# Nanobody mutations against a ubiquitin-like domain-containing protein

The target is a ubiquitin-like domain-containing protein from Tetrapoda: MEVVEVVELSGAETRPQIRVTVKTPKDKEEIVICNRASVKEFKEEISRRVKVQQDQLVLIFAGKILKDGDTLNQHGIKAGLTVHLVIKTPQKAQDPMATPTSPPSPPDSASAPSTTPASPAAPAQS

The starting nanobody, numbered sequentially along its chain: EVQLVESGGGLVQAGGFLRLSCELRGSGFRALSVAWFRQAPGKEREFVAGMNRKTEYAEFVKGRFTISRDNAKSTVYLQMSSLKPEDTAIYFCARSDYYIPPDDPDYFVYWGRGTQVTVSS

Every structure and binding outcome below comes from computational prediction, and none has been measured.

## CDR2, CDR1 and the contacts with target Lys23 and His84

Glu56Leu on the binder leaves predicted binding flat against the starting design, our initial reference. Position 56 is in CDR2, and neither the glutamate nor the leucine makes a steady contact with the target. The pose shifts, but the new hydrophobic side chain finds no surface to settle against, which probably explains why trading away a charge matters so little. The reference keeps Glu56.

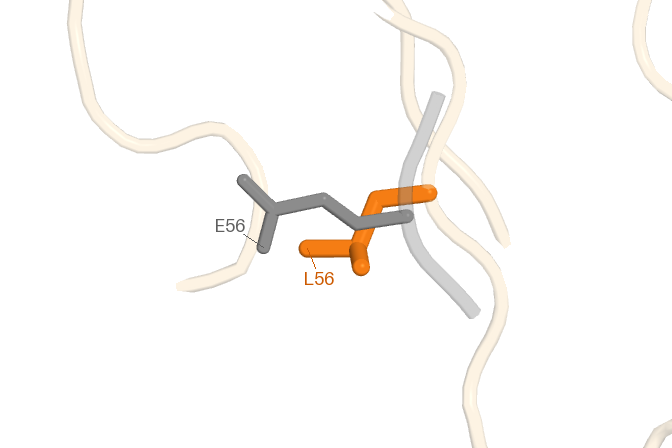
Glu56Leu on the binder, with the old side chain in gray and the new one in orange; target residues, blue in these close-ups, are too distant to appear here. Throughout, dashed lines are the polar contacts of just the one model drawn; the description keeps to bonds found in a majority of the models.

Asp106His in CDR3 likely makes a better binder than the reference, according to the prediction. The aspartate rests against target His84, and so does the histidine, although the nanobody now takes a different pose. A mostly neutral ring may suit that spot better than a carboxylate, which is costly to pull out of water. With the same partner before and after, though, the contacts can't establish the cause. His106 goes into the reference.

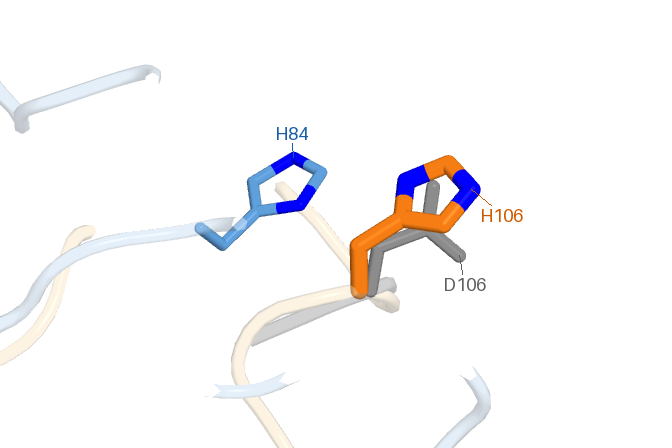
Asp106His beside target His84, with the old binder overlaid on the new pose.

In silico, Leu32Asn should raise affinity for the target. This CDR1 position has no lasting target contact as either leucine or asparagine, so the contacts don't explain the gain. The pose does move, and the smaller, polar side chain might alter how the loops sit against one another, but that is a guess. Asn32 is carried forward alongside His106.

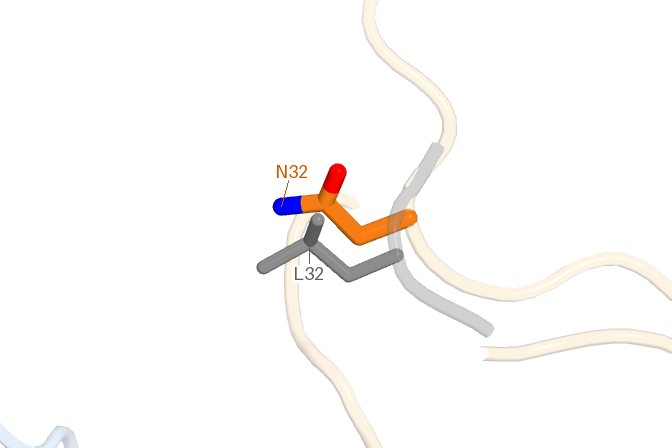
Leu32Asn in the binder, with no target residue near enough to draw.

The Asp104Glu change seems to hurt predicted binding. Binder Asp104, in CDR3, forms a salt bridge with target Lys23, whereas the glutamate only grazes that lysine and the binder adopts a different pose. The charge is unchanged, so I would suspect geometry: an extra methylene moves the carboxylate and gives it more freedom to wander. Even a conservative substitution can spoil a close-range ion pair. Asp104 stays.

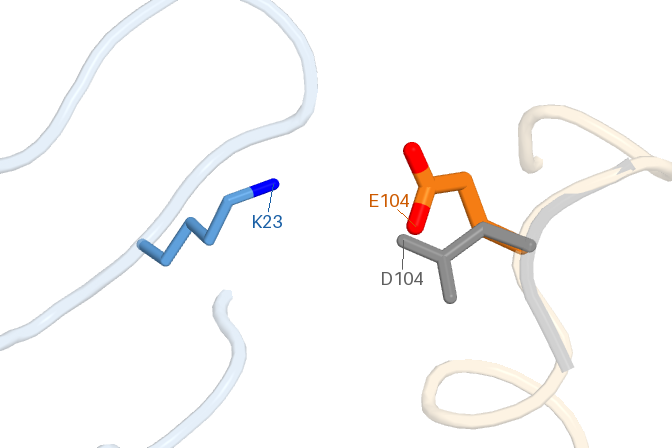
Asp104Glu near target Lys23, with the old binder overlaid on the new pose.

With Phe29Arg + Tyr99Lys on the binder, predicted binding goes up against the reference. Position 29 is in CDR1 and position 99 in CDR3, and neither holds a steady target contact before or after. Both mutations replace an aromatic ring with a flexible, positively charged side chain, and since they arrive together, neither can take the credit alone.

The pose shifts, and the salt bridge between binder Asp104 and target Lys23 is lost, so the contacts offer no reason for the improvement. Apparently a design can do well without that bridge, which means its loss may be only part of the trouble with Glu104. Arg29 and Lys99 both join the reference.

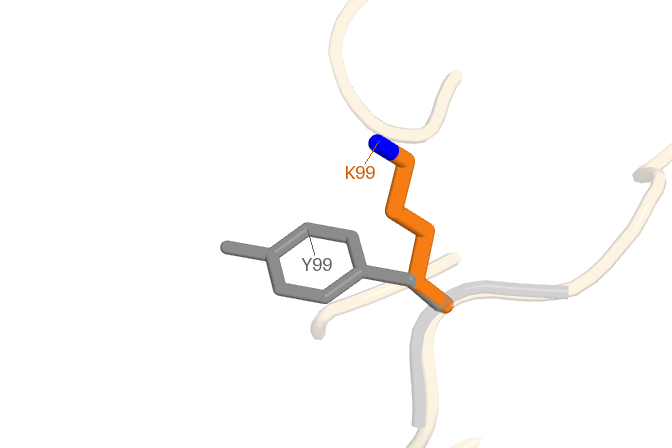
Tyr99Lys in the binder, with no target residue near enough to draw.

## CDR3 across the target's strands

Tyr107Asn in the binder is predicted to be a far poorer binder than the reference. Tyr107, in CDR3, lies against target Pro25, His84 and Val86 and hydrogen bonds to the backbone of target Lys23. With asparagine there, the complex can no longer be placed with confidence, so there are no new contacts worth interpreting.

Asparagine can make hydrogen bonds, but it is much shorter and has no broad nonpolar face. The tyrosine ring spans a target loop, at Pro25, and a strand, at His84 and Val86, and losing that coverage is the probable cause. The reference keeps Tyr107.

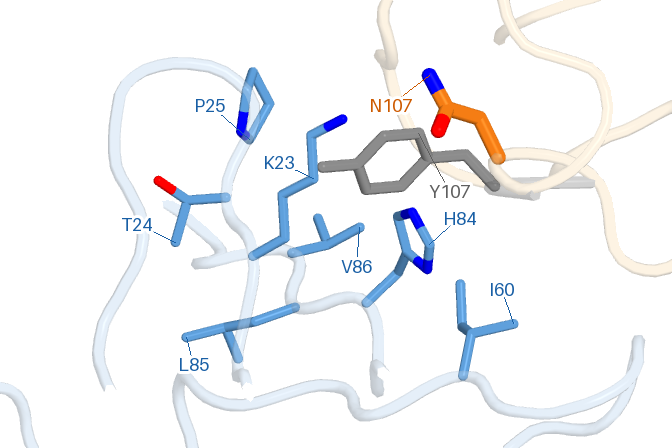
Tyr107Asn overlaid on the earlier design's pose, among target Lys23, Thr24, Pro25, Ile60, His84, Leu85 and Val86.

In silico, Tyr98Lys + Tyr107Trp should lower affinity sharply. In the reference, binder Tyr98, also in CDR3, sits against target Val58, Val86 and Lys88, while Tyr107 covers Pro25, His84 and Val86 and bonds to the Lys23 backbone. The double mutant has no reliable binding pose.

Either mutation could be responsible. Lysine at 98 brings a positive charge toward the target's valines and Lys88, and tryptophan at 107 may be too bulky for the space. This variant can't separate those possibilities, and neither mutation is kept.

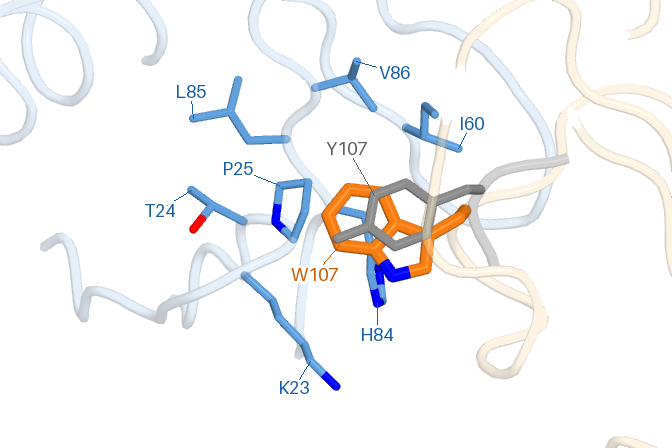
Tyr107Trp with target Lys23, Thr24, Pro25, Ile60, His84, Leu85 and Val86.

The Val109Ala change seems to hurt badly in the model. Binder Val109, toward the end of CDR3, nestles against target Ile60, Gly63 and Ile65, where a strand runs into a loop. Alanine retains the Ile65 contact but no longer reaches Ile60 or Gly63, and the pose shifts.

A glycine has no side chain, so target Gly63 leaves room for a branched hydrophobic group to come in close between the isoleucines. Trimming valine to a single methyl presumably leaves that patch underfilled. The chemical change is small and the predicted cost is large, so Val109 stays.

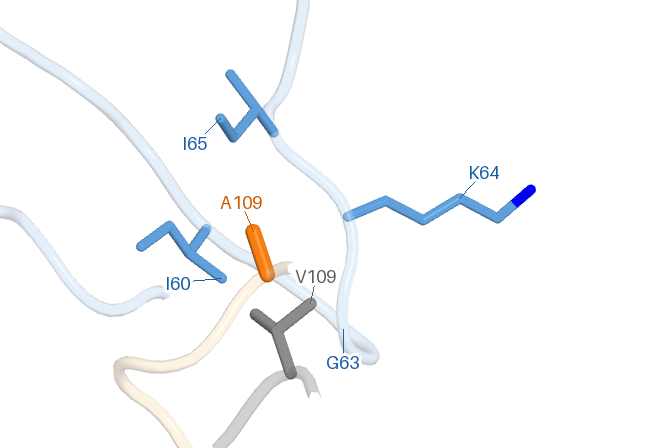
Val109Ala beside target Ile60, Gly63, Lys64 and Ile65.

Pro105Glu + His106Gly on the binder takes predicted binding up from the reference. CDR3 position 105 has no steady target contact as proline or as glutamate. At 106, the histidine's packing against target His84 gives way to a glycine that only brushes Ile60 and His84, and the pose is different.

Removing a proline and adding a glycine both loosen a backbone, so the loop may now settle more comfortably. That is an inference, and the two mutations can't be judged separately. The histidine ring is evidently dispensable in this setting, and the earlier gain at 106 may have owed more to removing aspartate than to adding histidine. Glu105 and Gly106 enter the reference.

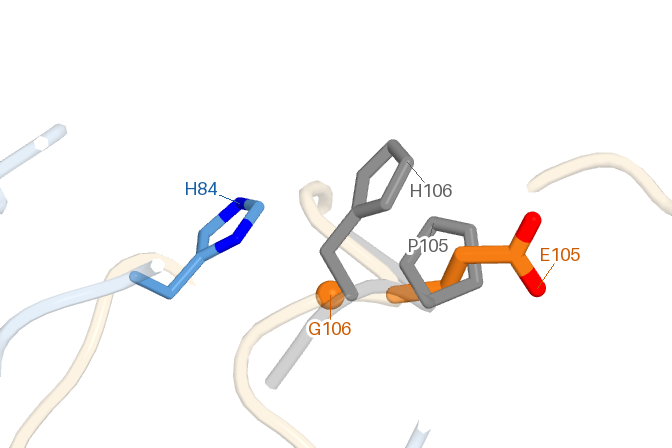
His106Gly + Pro105Glu in the binder, shown with target His84.

## Binder positions 107 and 98 around target Val86

Tyr107Arg gives what the model expects to be a much poorer binder than the reference. In this background, Tyr107 hydrogen bonds to the backbone of target Lys23 and Thr24, and its ring still covers Pro25, His84 and Val86. The arginine variant yields no trustworthy pose.

Arginine has plenty of reach and hydrogen bond donors, so those properties alone don't appear to be enough. It would put a flexible, charged group on a largely nonpolar patch close to target Lys23, which is probably a poor substitute for a rigid ring. Tyr107 is retained.

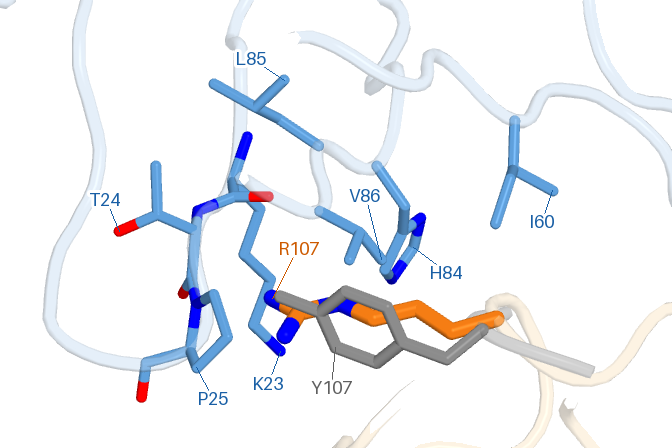
Tyr107Arg overlaid on the earlier design's pose, among target Lys23, Thr24, Pro25, Ile60, His84, Leu85 and Val86.

In silico, Tyr107Phe should raise affinity for the target. With the hydroxyl gone, the hydrogen bonds to the target's Lys23 and Thr24 backbone disappear. The pose adjusts, and the phenylalanine packs against Thr24 as well as Pro25, His84 and Val86.

This is a clean comparison, since the ring stays and only the hydroxyl goes, and it suggests that the ring is what matters. A buried hydroxyl has to give up its bonds to water, so its bonds to the target may bring little net benefit. Without it, the ring may also be freer to find a snug fit. Phe107 becomes part of the reference.

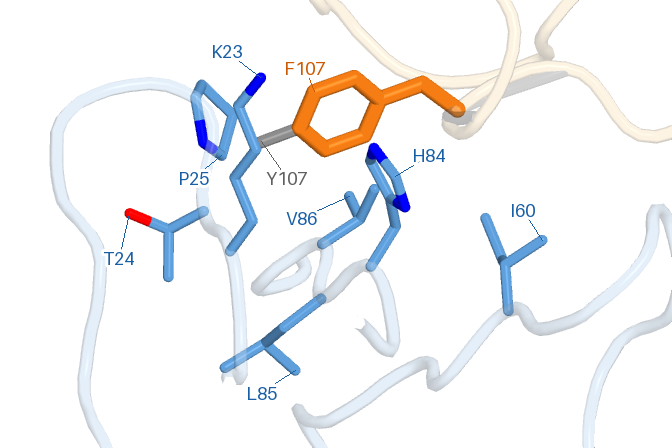
Tyr107Phe with target Lys23, Thr24, Pro25, Ile60, His84, Leu85 and Val86, the old binder overlaid on the new pose.

The Tyr98Trp change seems to do next to nothing for predicted binding. Tryptophan preserves the tyrosine's contacts with target Val58, Val86 and Lys88 and also reaches Ile65, with a shift in pose. The site appears to have room for a larger aromatic, but the added contact brings no clear advantage, perhaps because tyrosine already covers the useful surface. The reference keeps Tyr98.

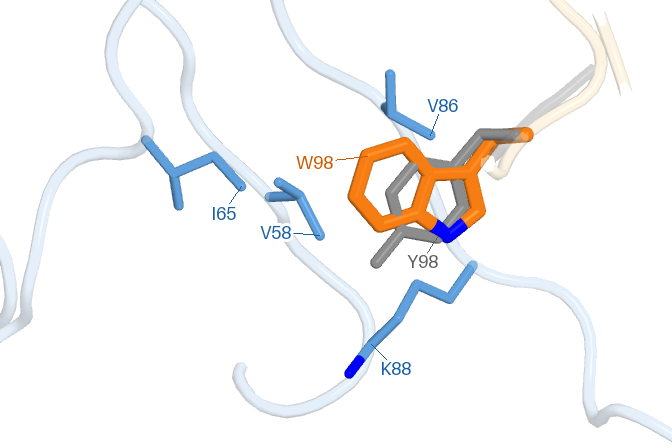
Tyr98Trp with target Val58, Ile65, Val86 and Lys88, the old binder overlaid on the new pose.

Phe107Thr on the binder sends predicted binding far below the reference. The phenylalanine covers target Thr24, Pro25, His84 and Val86, and with threonine the model finds no convincing arrangement of the two proteins. Threonine has a methyl group, but it branches close to the backbone and probably can't span this patch. Together with asparagine and arginine, it points to a need for a flat hydrophobic ring here. Phe107 stays.

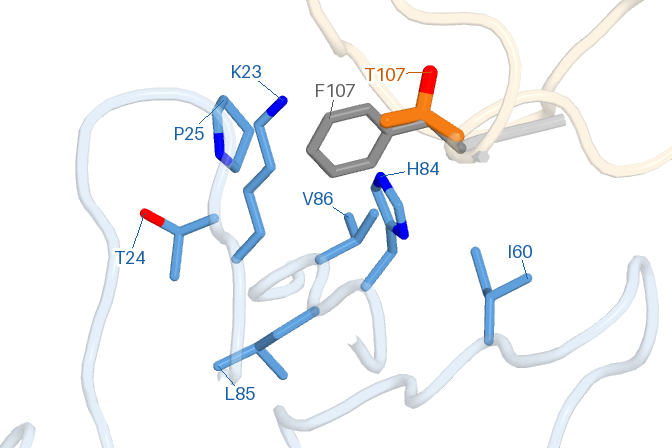
Phe107Thr overlaid on the earlier design's pose, among target Lys23, Thr24, Pro25, Ile60, His84, Leu85 and Val86.

Asn32Val + Asp97Glu in the binder is likely on par with the reference, going by the prediction. Neither position 32 in CDR1 nor position 97 in CDR3 engages the target steadily, before or after, though the pose moves. Both positions may be tolerant, or the two effects may cancel. A hydrophobic valine does no evident harm in this pair, so I wouldn't read the earlier Leu32Asn gain as a rule that 32 must be polar. Neither mutation is adopted.

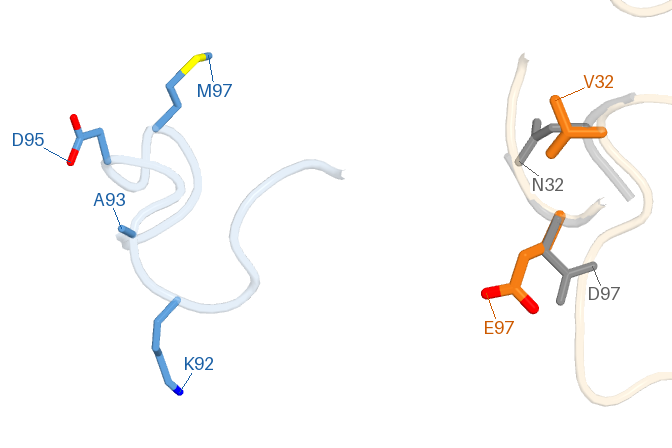
Asp97Glu + Asn32Val in the binder, shown with target Lys92, Ala93, Asp95 and Met97.

In silico, Tyr98Lys by itself should lower affinity steeply. The tyrosine's packing against target Val58, Val86 and Lys88 is replaced by a complex with no dependable pose. An aromatic ring can cover the valines and lie along the nonpolar stem of Lys88, while a lysine offers less surface and may be repelled by that residue's charge.

This mutation alone could therefore account for the loss with Tyr98Lys + Tyr107Trp, although the background has changed since then. Tryptophan at 107 remains an open question, and Tyr98 stays.

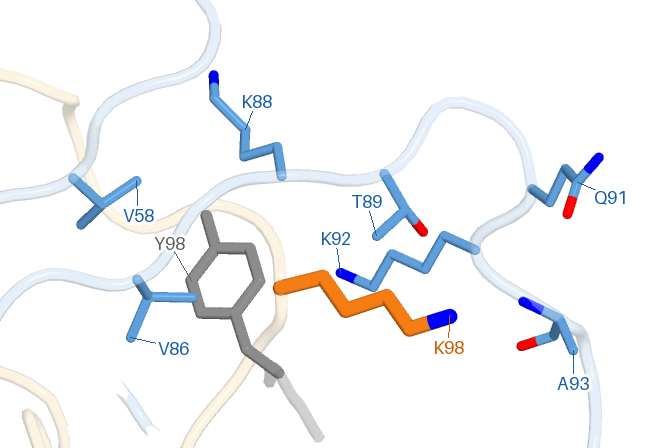
Tyr98Lys overlaid on the earlier design's pose, near target Val58, Val86, Lys88, Thr89, Gln91, Lys92 and Ala93.

## The interface as a whole

The best design carries Phe29Arg + Leu32Asn + Tyr99Lys + Pro105Glu + Asp106Gly + Tyr107Phe. It has a confidently modelled interface and is predicted to bind far better than the starting nanobody.

Its sequence: EVQLVESGGGLVQAGGFLRLSCELRGSGRRANSVAWFRQAPGKEREFVAGMNRKTEYAEFVKGRFTISRDNAKSTVYLQMSSLKPEDTAIYFCARSDYKIPPDDEGFFVYWGRGTQVTVSS

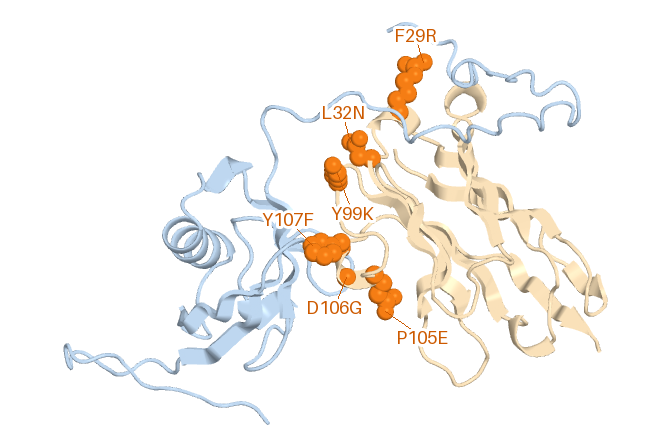
The whole final complex, with the target in pale blue, the binder in pale orange and the side chains that differ from the start as orange spheres.

The predictions favor a binder that uses CDR3 to cover the target's largely hydrophobic strand surface and the adjoining loops, with three positions doing most of the work. Position 107 does best as phenylalanine, lying over target Thr24, Pro25, His84 and Val86, with tyrosine a workable second. Position 98 wants an aromatic, tyrosine or tryptophan, against target Val58, Val86 and Lys88. Position 109 needs enough hydrophobic bulk to reach target Ile60, Gly63 and Ile65, which valine supplies.

Around that core, binder Pro101 rests on target Pro25. Binder Asp104 hydrogen bonds to target His84 and, in the final model, once again forms its salt bridge with Lys23. The predictions also favor glutamate and glycine together at 105 and 106, asparagine over leucine at 32, and the Arg29 and Lys99 pair, although direct contacts explain none of those gains.

The changes to avoid, on these predictions, are a small polar or positively charged side chain at 107, lysine at 98, shrinking 109 to alanine and lengthening 104 to glutamate.